Side-chain substitutions in a minibinder against ribosomal protein bS6

The target is small ribosomal subunit protein bS6 from a bacterial endosymbiont of Pedicinus badii.

Target sequence: MYHYELVFMVHPDYSSKISKILDKYEKFILTNNGKIHRKEDWNRRQLAYSINNLKKAHYILMNFEIKEKNTILKIKKMLKMDSCIIRNIIIKNKKFTKGISPILKIKEEKKEQNTT

Starting binder sequence: GLEEIAREVLEKFRNSPSPSSSFEIVRGDARASGTVRDGRITIRLSSGDESATFRARREDDDLVLTADVSSSDRSLVAASLLEDLDVLRRLLQ

The two are predicted to dock like this:
Amino acid sequence: MYHYELVFMVHPDYSSKISKILDKYEKFILTNNGKIHRKEDWNRRQLAYSINNLKKAHYILMNFEIKEKNTILKIKKMLKMDSCIIRNIIIKNKKFTKGISPILKIKEEKKEQNTT
Amino acid sequence: GLEEIAREVLEKFRNSPSPSSSFEIVRGDARASGTVRDGRITIRLSSGDESATFRARREDDDLVLTADVSSSDRSLVAASLLEDLDVLRRLLQ
Repeated sequence: MYHYELVFMVHPDYSSKISKILDKYEKFILTNNGKIHRKEDWNRRQLAYSINNLKKAHYILMNFEIKEKNTILKIKKMLKMDSCIIRNIIIKNKKFTKGISPILKIKEEKKEQNTT
Repeated sequence: GLEEIAREVLEKFRNSPSPSSSFEIVRGDARASGTVRDGRITIRLSSGDESATFRARREDDDLVLTADVSSSDRSLVAASLLEDLDVLRRLLQ
């Protein structure tokens, strides 16, 4: 099994389509005998730099595993054809660790600490 | 956390004119190193009892990224790498 982490940078005008985007990739992975370990909607986040004249983007995360290496190549092709996705990064992992992403936990604590 | 020190590593790479560089950053209990050598980027991060190593190389025209991680912060580091993909591609030319 091959373990991957995929982070999508979605144009903020398409925030209403996040569920549909996640479903598309989930269905593809499952159809190819993979497993989904995490799906997270990180909402809009401030970019460190302007990208395509945008100051924010909608981030989403998937952690998954696949049985065949060719499946990741197909996912890369799908990502290139998806006009809602500005950028993406795929990282191959040796092992998957379970749990909620720290960004979701930090959001709760920062809300108590900083009000802006 | 690991994201902030990872972003410092990426800023150091962004400002480097050399295709080969090495540096280390220390911020309290957080420590990071970045190395560009022989067409490979290695970023090592630690903070407290969490650690991560990210490696990037070019394979033809594709950027190949791998991670070896004992950290829940990996996803935030991946987000930082995504924002600086142009830096990674430049260093691996």

All structures and changes in binding described here are computed predictions, and none has been confirmed by measurement.

The first variant changes the binder's Arg14 to Ser and Leu85 to Ala. Arg14, in the first helix, grazes target Tyr49, while Leu85, in the second, rests against target Ile89. The predicted effect is to reduce binding greatly relative to the starting design, which remains the parent sequence. The variant has no reliable docked position. Both side chains are shortened, so lost packing is a likely cause, though either substitution could be responsible.

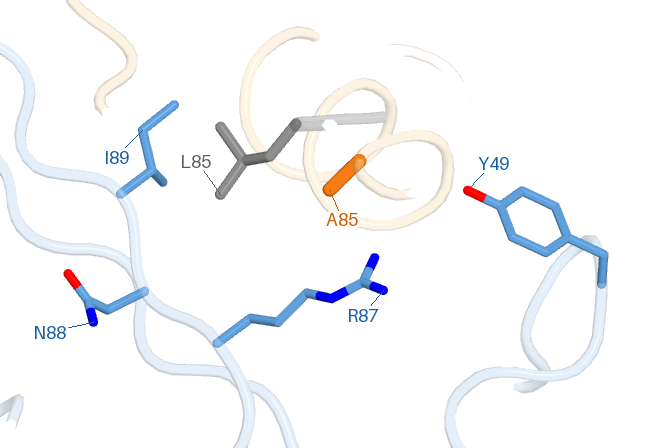
Leu85 to Ala near target Tyr49, Arg87 and Ile89, with the old side chain gray, the new one orange and target residues blue. Each close-up shows one of several predicted models, with close polar atoms joined by dashes; some don't hold up in repeat predictions, and the text doesn't count them.

The next variant combines Phe54 to Trp with Asp84 to Trp. Phe54, on the binder's fourth strand, lies against target Ile91, and Asp84 packs and hydrogen bonds with target Tyr49. In the model, the pair seems to diminish affinity sharply and is discarded. No dependable complex emerges. Tryptophan may be too bulky at one site or both.

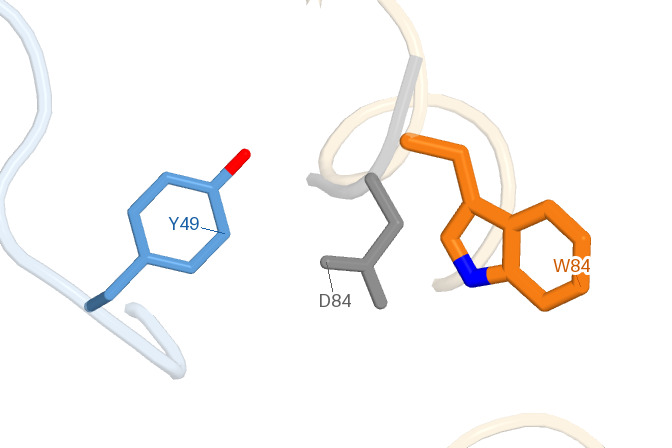
Asp84 to Trp beside target Tyr49.

Asp68, in a binder loop that brushes target Lys94, is changed to Glu. Modeling suggests that the binder loses affinity, so the parent sequence stands. The binding arrangement becomes uncertain. Glutamate keeps the charge and adds just one methylene group, and the faint original contact does not explain the loss.

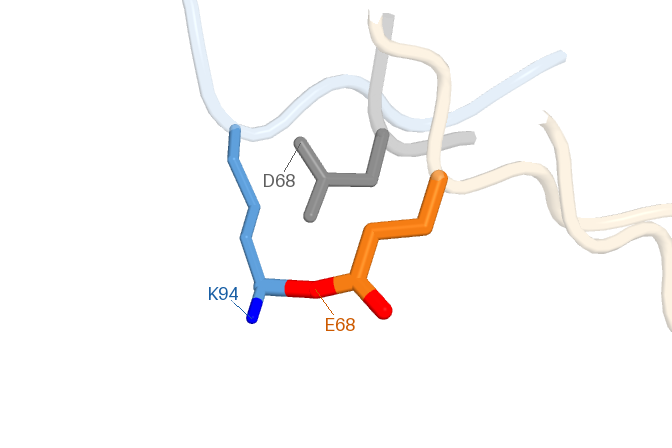
Asp68 to Glu beside target Lys94.

Leu81 to Met and Glu83 to Trp both alter the binder's second helix. Leu81 contacts target Ile89. Glu83 lies against target Leu47 and hydrogen bonds to Tyr59 and the Ala48 backbone, while its own backbone bonds to target Arg87. With these substitutions in place, the binder is expected to bind much worse, and neither is kept. The model cannot place it with confidence. An indole is a poor replacement for a carboxylate that accepts hydrogen bonds, although methionine may also contribute.

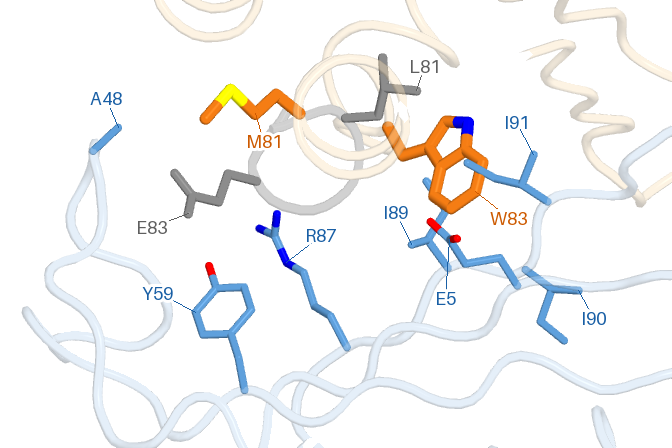
Glu83 to Trp and Leu81 to Met, overlaid on the parent complex, near target Ala48, Tyr59, Arg87 and Ile89.

Thr66 to Gly falls on the binder's fifth strand, where threonine leans on target Lys92. Predicted recognition of the target is far poorer, and Thr66 stays. No settled pose is found. The flanking binder residues form backbone hydrogen bonds with Lys92, so flexible glycine may loosen this strand pairing as well as remove a contact.

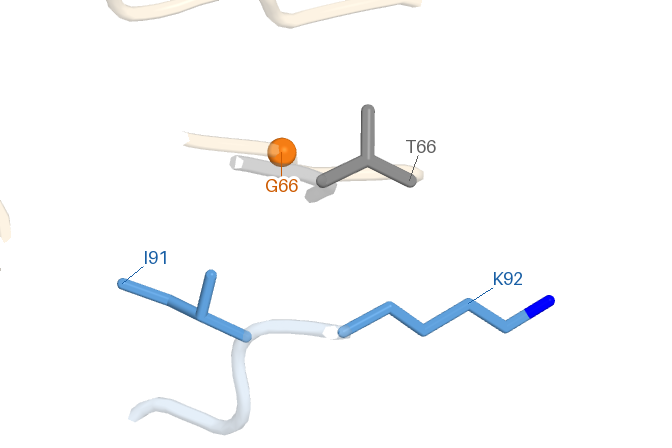
Thr66 to Gly near target Ile91 and Lys92.

On the same strand, Ala67 is changed to Gln. Alanine pairs with target Lys92 through a backbone hydrogen bond. The computed effect is weaker binding, and the substitution is dropped. The docking is unresolved. Glutamine can make the same backbone bond, so the difficulty may be finding room for its longer side chain.

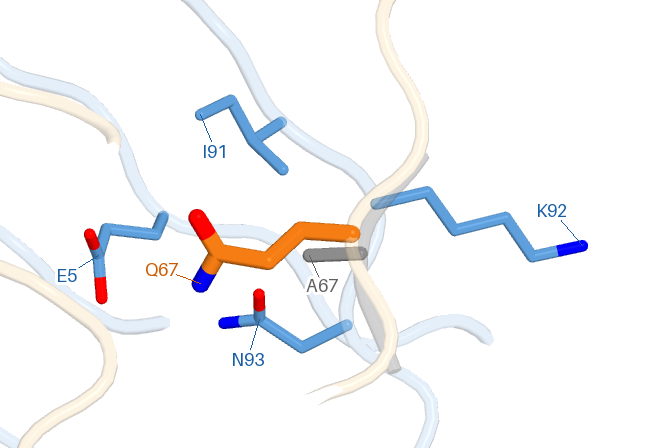
Ala67 to Gln near target Glu5, Ile91, Lys92 and Asn93.

Another variant joins Phe54 to Gly with Leu82 to Ile. Phe54 covers target Ile91, while the binder's Leu82 nestles among target Val7, Met9, Arg87, Asn88 and Ile89, with a backbone hydrogen bond to Arg87. The combination seems to lower predicted affinity and is set aside. Ile82 keeps the leucine's contacts and adds target Phe8, but Gly54 makes no lasting contact. Binder Ala79 and Leu85 gain packing on target Trp42 and Arg87, respectively, while binder Ser75 loses its hydrogen bonds to target Glu5 and Arg38. Losing the ring and those bonds may outweigh the gains.

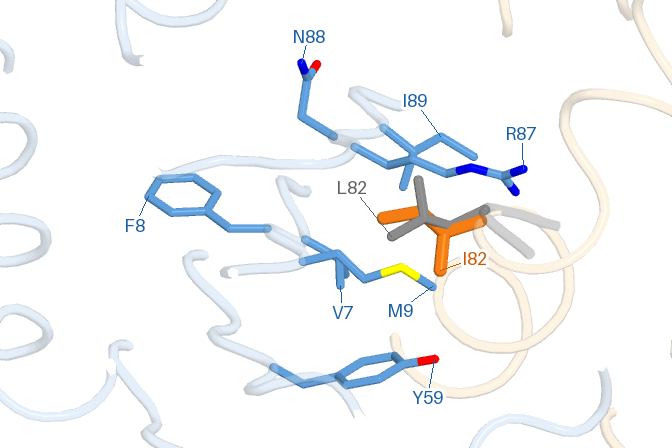
Leu82 to Ile among target Val7, Phe8, Met9, Arg87, Asn88 and Ile89.

Leu82 to Ile is next paired with Asp62 to Thr. Leu82 occupies the largely nonpolar site just described, and Asp62, on the fifth strand, forms a salt bridge with target Lys76. Modeling suggests a large loss of affinity, leaving the parent sequence unchanged. This time no credible pose appears. Neutral threonine cannot preserve the salt bridge, which may matter, but isoleucine is never tested alone and could share the blame.

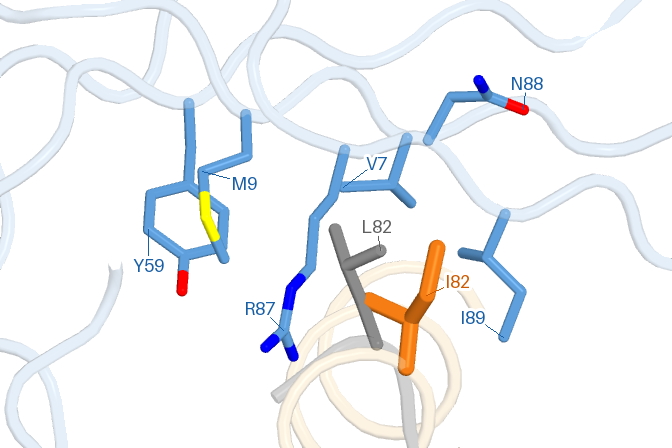
Leu82 to Ile, overlaid on the parent complex, near target Val7, Met9, Arg87 and Ile89.

Asp73 to Leu replaces a residue of the binder's second helix that only skims target Pro102. The binder is predicted to bind much worse, so aspartate is retained. Its placement becomes unreliable, which so slight a contact does not explain. Aspartate near the start of a helix often stabilizes it, and that role may be lost here.

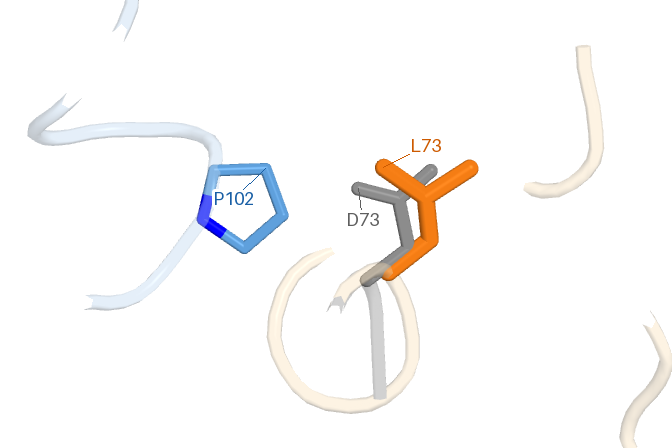
Asp73 to Leu beside target Pro102.

Arg7 to Ile alters the binder's first helix, where arginine lightly touches target Ala48 and Tyr49. Recognition is computed to be far poorer, and the variant is abandoned. No well-defined complex results. Again, the marginal contacts offer little explanation.

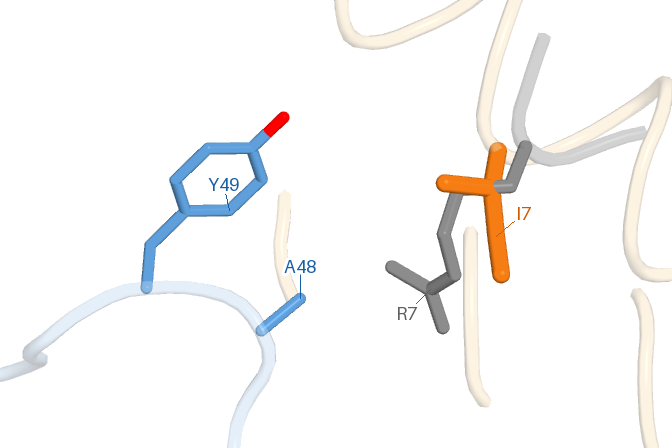
Arg7 to Ile near target Ala48 and Tyr49.

Ser75 to Ala removes a hydroxyl from the binder's second helix. The serine hydrogen bonds to target Glu5 and Arg38 and sits against Trp42. What this does to predicted binding is reduce it steeply, so Ser75 stays. The binder no longer docks convincingly. Because alanine is close in size, the result suggests that the hydroxyl's bonding to these charged target residues matters.

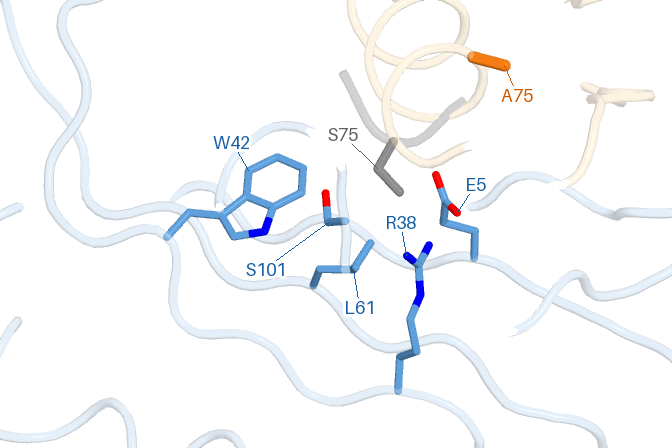
Ser75 to Ala, overlaid on the parent complex, near target Glu5, Arg38 and Trp42.

Leu82 to Tyr is combined with Asp84 to Tyr. Leu82 fills the site by target Val7, Met9 and Ile89, and Asp84 hydrogen bonds to target Tyr49. The pair seems to diminish modeled affinity severely and is not adopted. No trustworthy pose remains. Tyrosine may overfill the leucine's site, but both variants with an aromatic residue at binder position 84 also fare badly, so the cause is ambiguous.

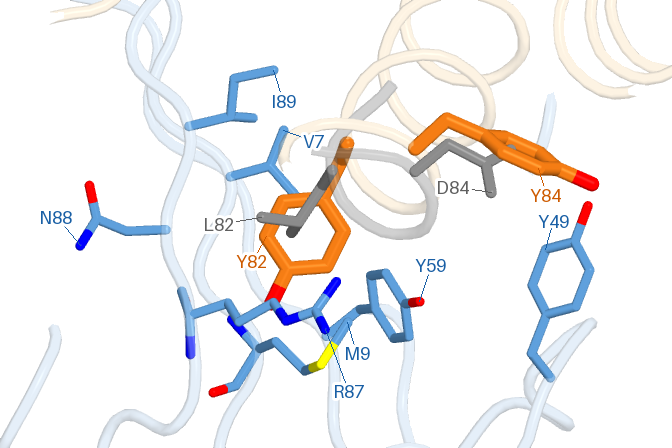
Leu82 to Tyr and Asp84 to Tyr, overlaid on the parent complex, near target Val7, Met9, Tyr49 and Ile89.

Ala67, whose backbone pairs with target Lys92, is now changed to Ser. Modeling suggests that the binder gains affinity, and this variant becomes the parent sequence. Ser67 preserves the pairing and adds a hydrogen bond to target Asn93. Binder Arg74 also bonds to Asn93 and no longer sits close to the like-charged target Arg38. Serine probably suits this site because, unlike glutamine, it supplies a polar group with little added bulk.

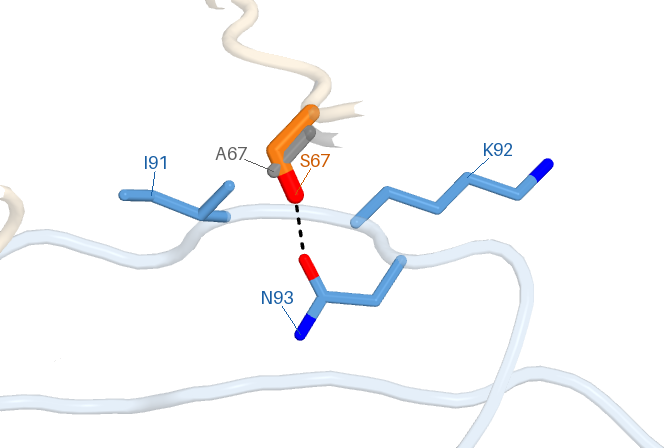
Ala67 to Ser near target Ile91, Lys92 and Asn93.

On this new parent sequence, Ser75 to Asn is tested with Leu85 to Ser. Ser75 engages target Glu5, Arg38 and Trp42, and Leu85 contacts target Ile89. With both in place, the binder is expected to bind much worse, and neither is carried forward. Asn75 retains the Glu5 bond and Trp42 packing but misses Arg38. Ser85 merely grazes target Arg87, and binder Leu81 also loses contact with Ile89. Both the missing hydrogen bond and the reduced nonpolar cover are likely costs.

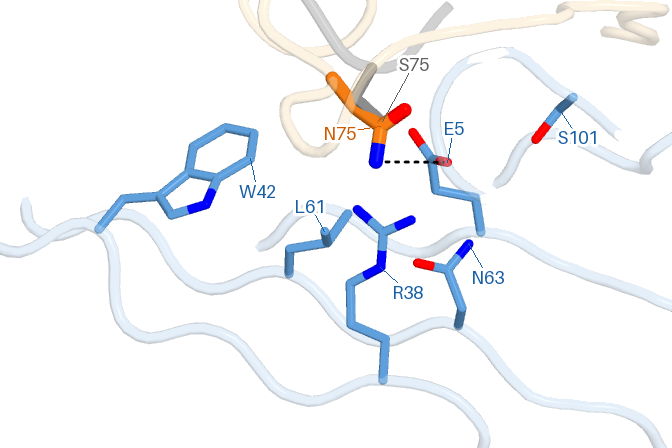
Ser75 to Asn near target Glu5, Arg38, Trp42 and Leu61.

Leu76 to Pro changes a residue of the binder's second helix that rests on target Pro102 and Ile103. Predicted recognition is much poorer, and leucine is kept. The model finds no secure placement. Proline lacks both leucine's reach and a backbone amide hydrogen, so it may sacrifice packing and distort the helix.

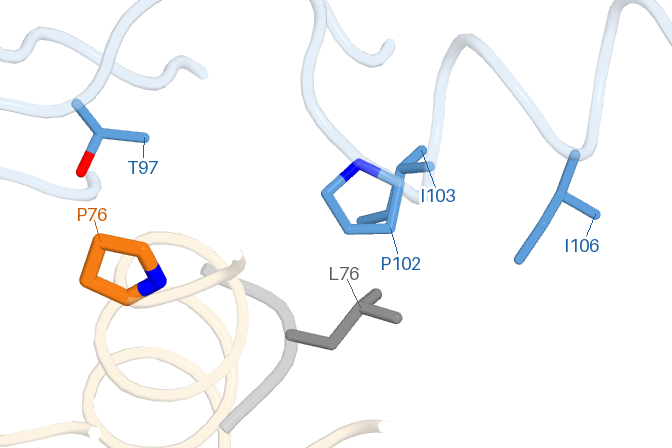
Leu76 to Pro, overlaid on the parent complex, near target Thr97, Pro102 and Ile103.

Leu65 to Phe lies on the binder's fifth strand, where leucine contacts target Ile89 and Ile91 and pairs through its backbone with Lys92. The computed effect is improved binding, and Phe65 joins Ser67 in the parent sequence. Phenylalanine keeps the same partners, while binder Arg74 loses its hydrogen bond to target Asn93. No new partner explains the gain, but the broader ring may cover the isoleucines more fully.

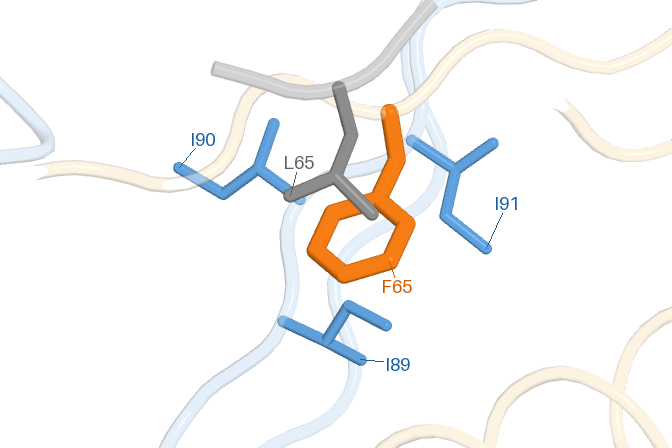
Leu65 to Phe near target Ile89, Ile90 and Ile91.

Ser75 to Glu is combined with Glu83 to Phe. In the current parent sequence, Ser75 bonds to target Glu5 and Arg38 and touches Trp42 and Leu61. Glu83 lies against target Met9 and Tyr59 and retains its bonds to Ala48, Tyr59 and Arg87. The pair seems to cut predicted affinity drastically and is rejected. The complex is left undefined. Glu75 may crowd the site or repel target Glu5, and phenylalanine cannot make the side-chain hydrogen bonds of Glu83.

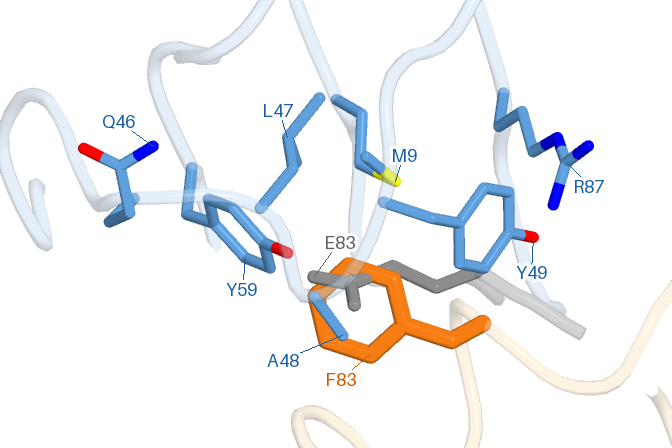
Glu83 to Phe near target Met9, Ala48, Tyr59 and Arg87.

Val69 to Ala is paired with Ala78 to Thr. Val69, in a binder loop, has no persistent target contact, while Ala78, in the second helix, only just reaches target Glu5, Val7, Ile89 and Ile91. Modeling suggests a gain in affinity, and both substitutions are kept. Ala69 remains out of steady contact, but Thr78 hydrogen bonds to Glu5 and packs against Glu5, Val7 and Ile91. Binder Arg74 now rests on target Asn93 and bonds to Thr97, while Ser75 leaves target Leu61. Threonine's hydroxyl and methyl appear well matched to this mixed surface, although its contribution cannot be separated from that of Ala69.

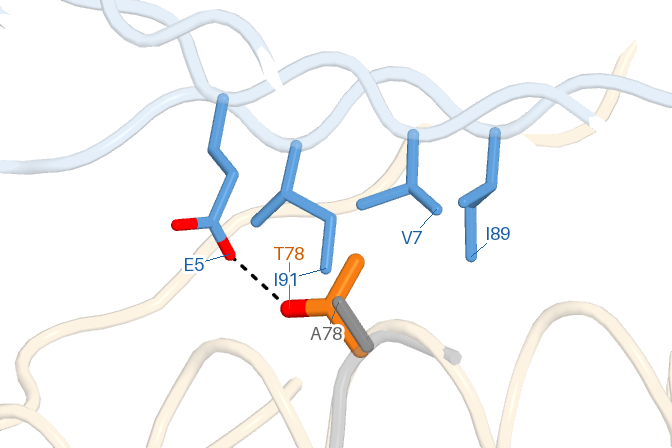
Ala78 to Thr near target Glu5, Val7, Ile89 and Ile91.

This variant is the best design overall, carrying Leu65 to Phe, Ala67 to Ser, Val69 to Ala and Ala78 to Thr. Its interface is modeled with confidence, and it is predicted to bind far better than the starting design.

Final binder sequence: GLEEIAREVLEKFRNSPSPSSSFEIVRGDARASGTVRDGRITIRLSSGDESATFRARREDDDLVFTSDASSSDRSLVTASLLEDLDVLRRLLQ

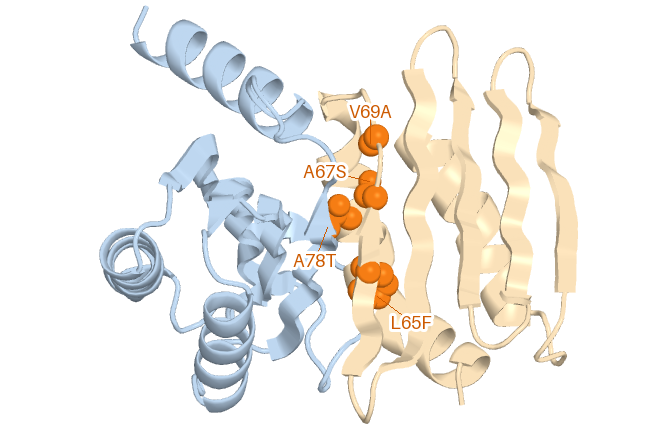
The final complex, with the target pale blue, the binder pale orange and side chains that differ from the start shown as orange spheres.

For this target, the predictions favor a binder that combines strand pairing with a closely packed helix. Binder Phe65 and Ser67 pair through their backbones with target Lys92, and Ser67 also with Lys94. Threonine is preferred to glycine between them, and position 67 favors a small polar side chain. Nonpolar residues cover the target's strands: binder Phe54, Phe65 and Leu81 over Ile89 and Ile91, and Leu82 by Val7, Phe8 and Met9. Binder Leu76 adds packing on target Pro102 and Ile103.

The polar sites favor compact hydroxyl side chains, with binder Ser75 facing target Arg38 and Thr78 facing Glu5, together with a carboxylate at binder position 83 for target Tyr59. The predictions argue against proline at binder position 76 and, less firmly because the substitutions came in pairs, against large aromatics at positions 82 to 84 or shortening Leu85. Even lightly contacting binder residues, such as Arg7, Asp68 and Asp73, are better left in place than given the replacements modeled here.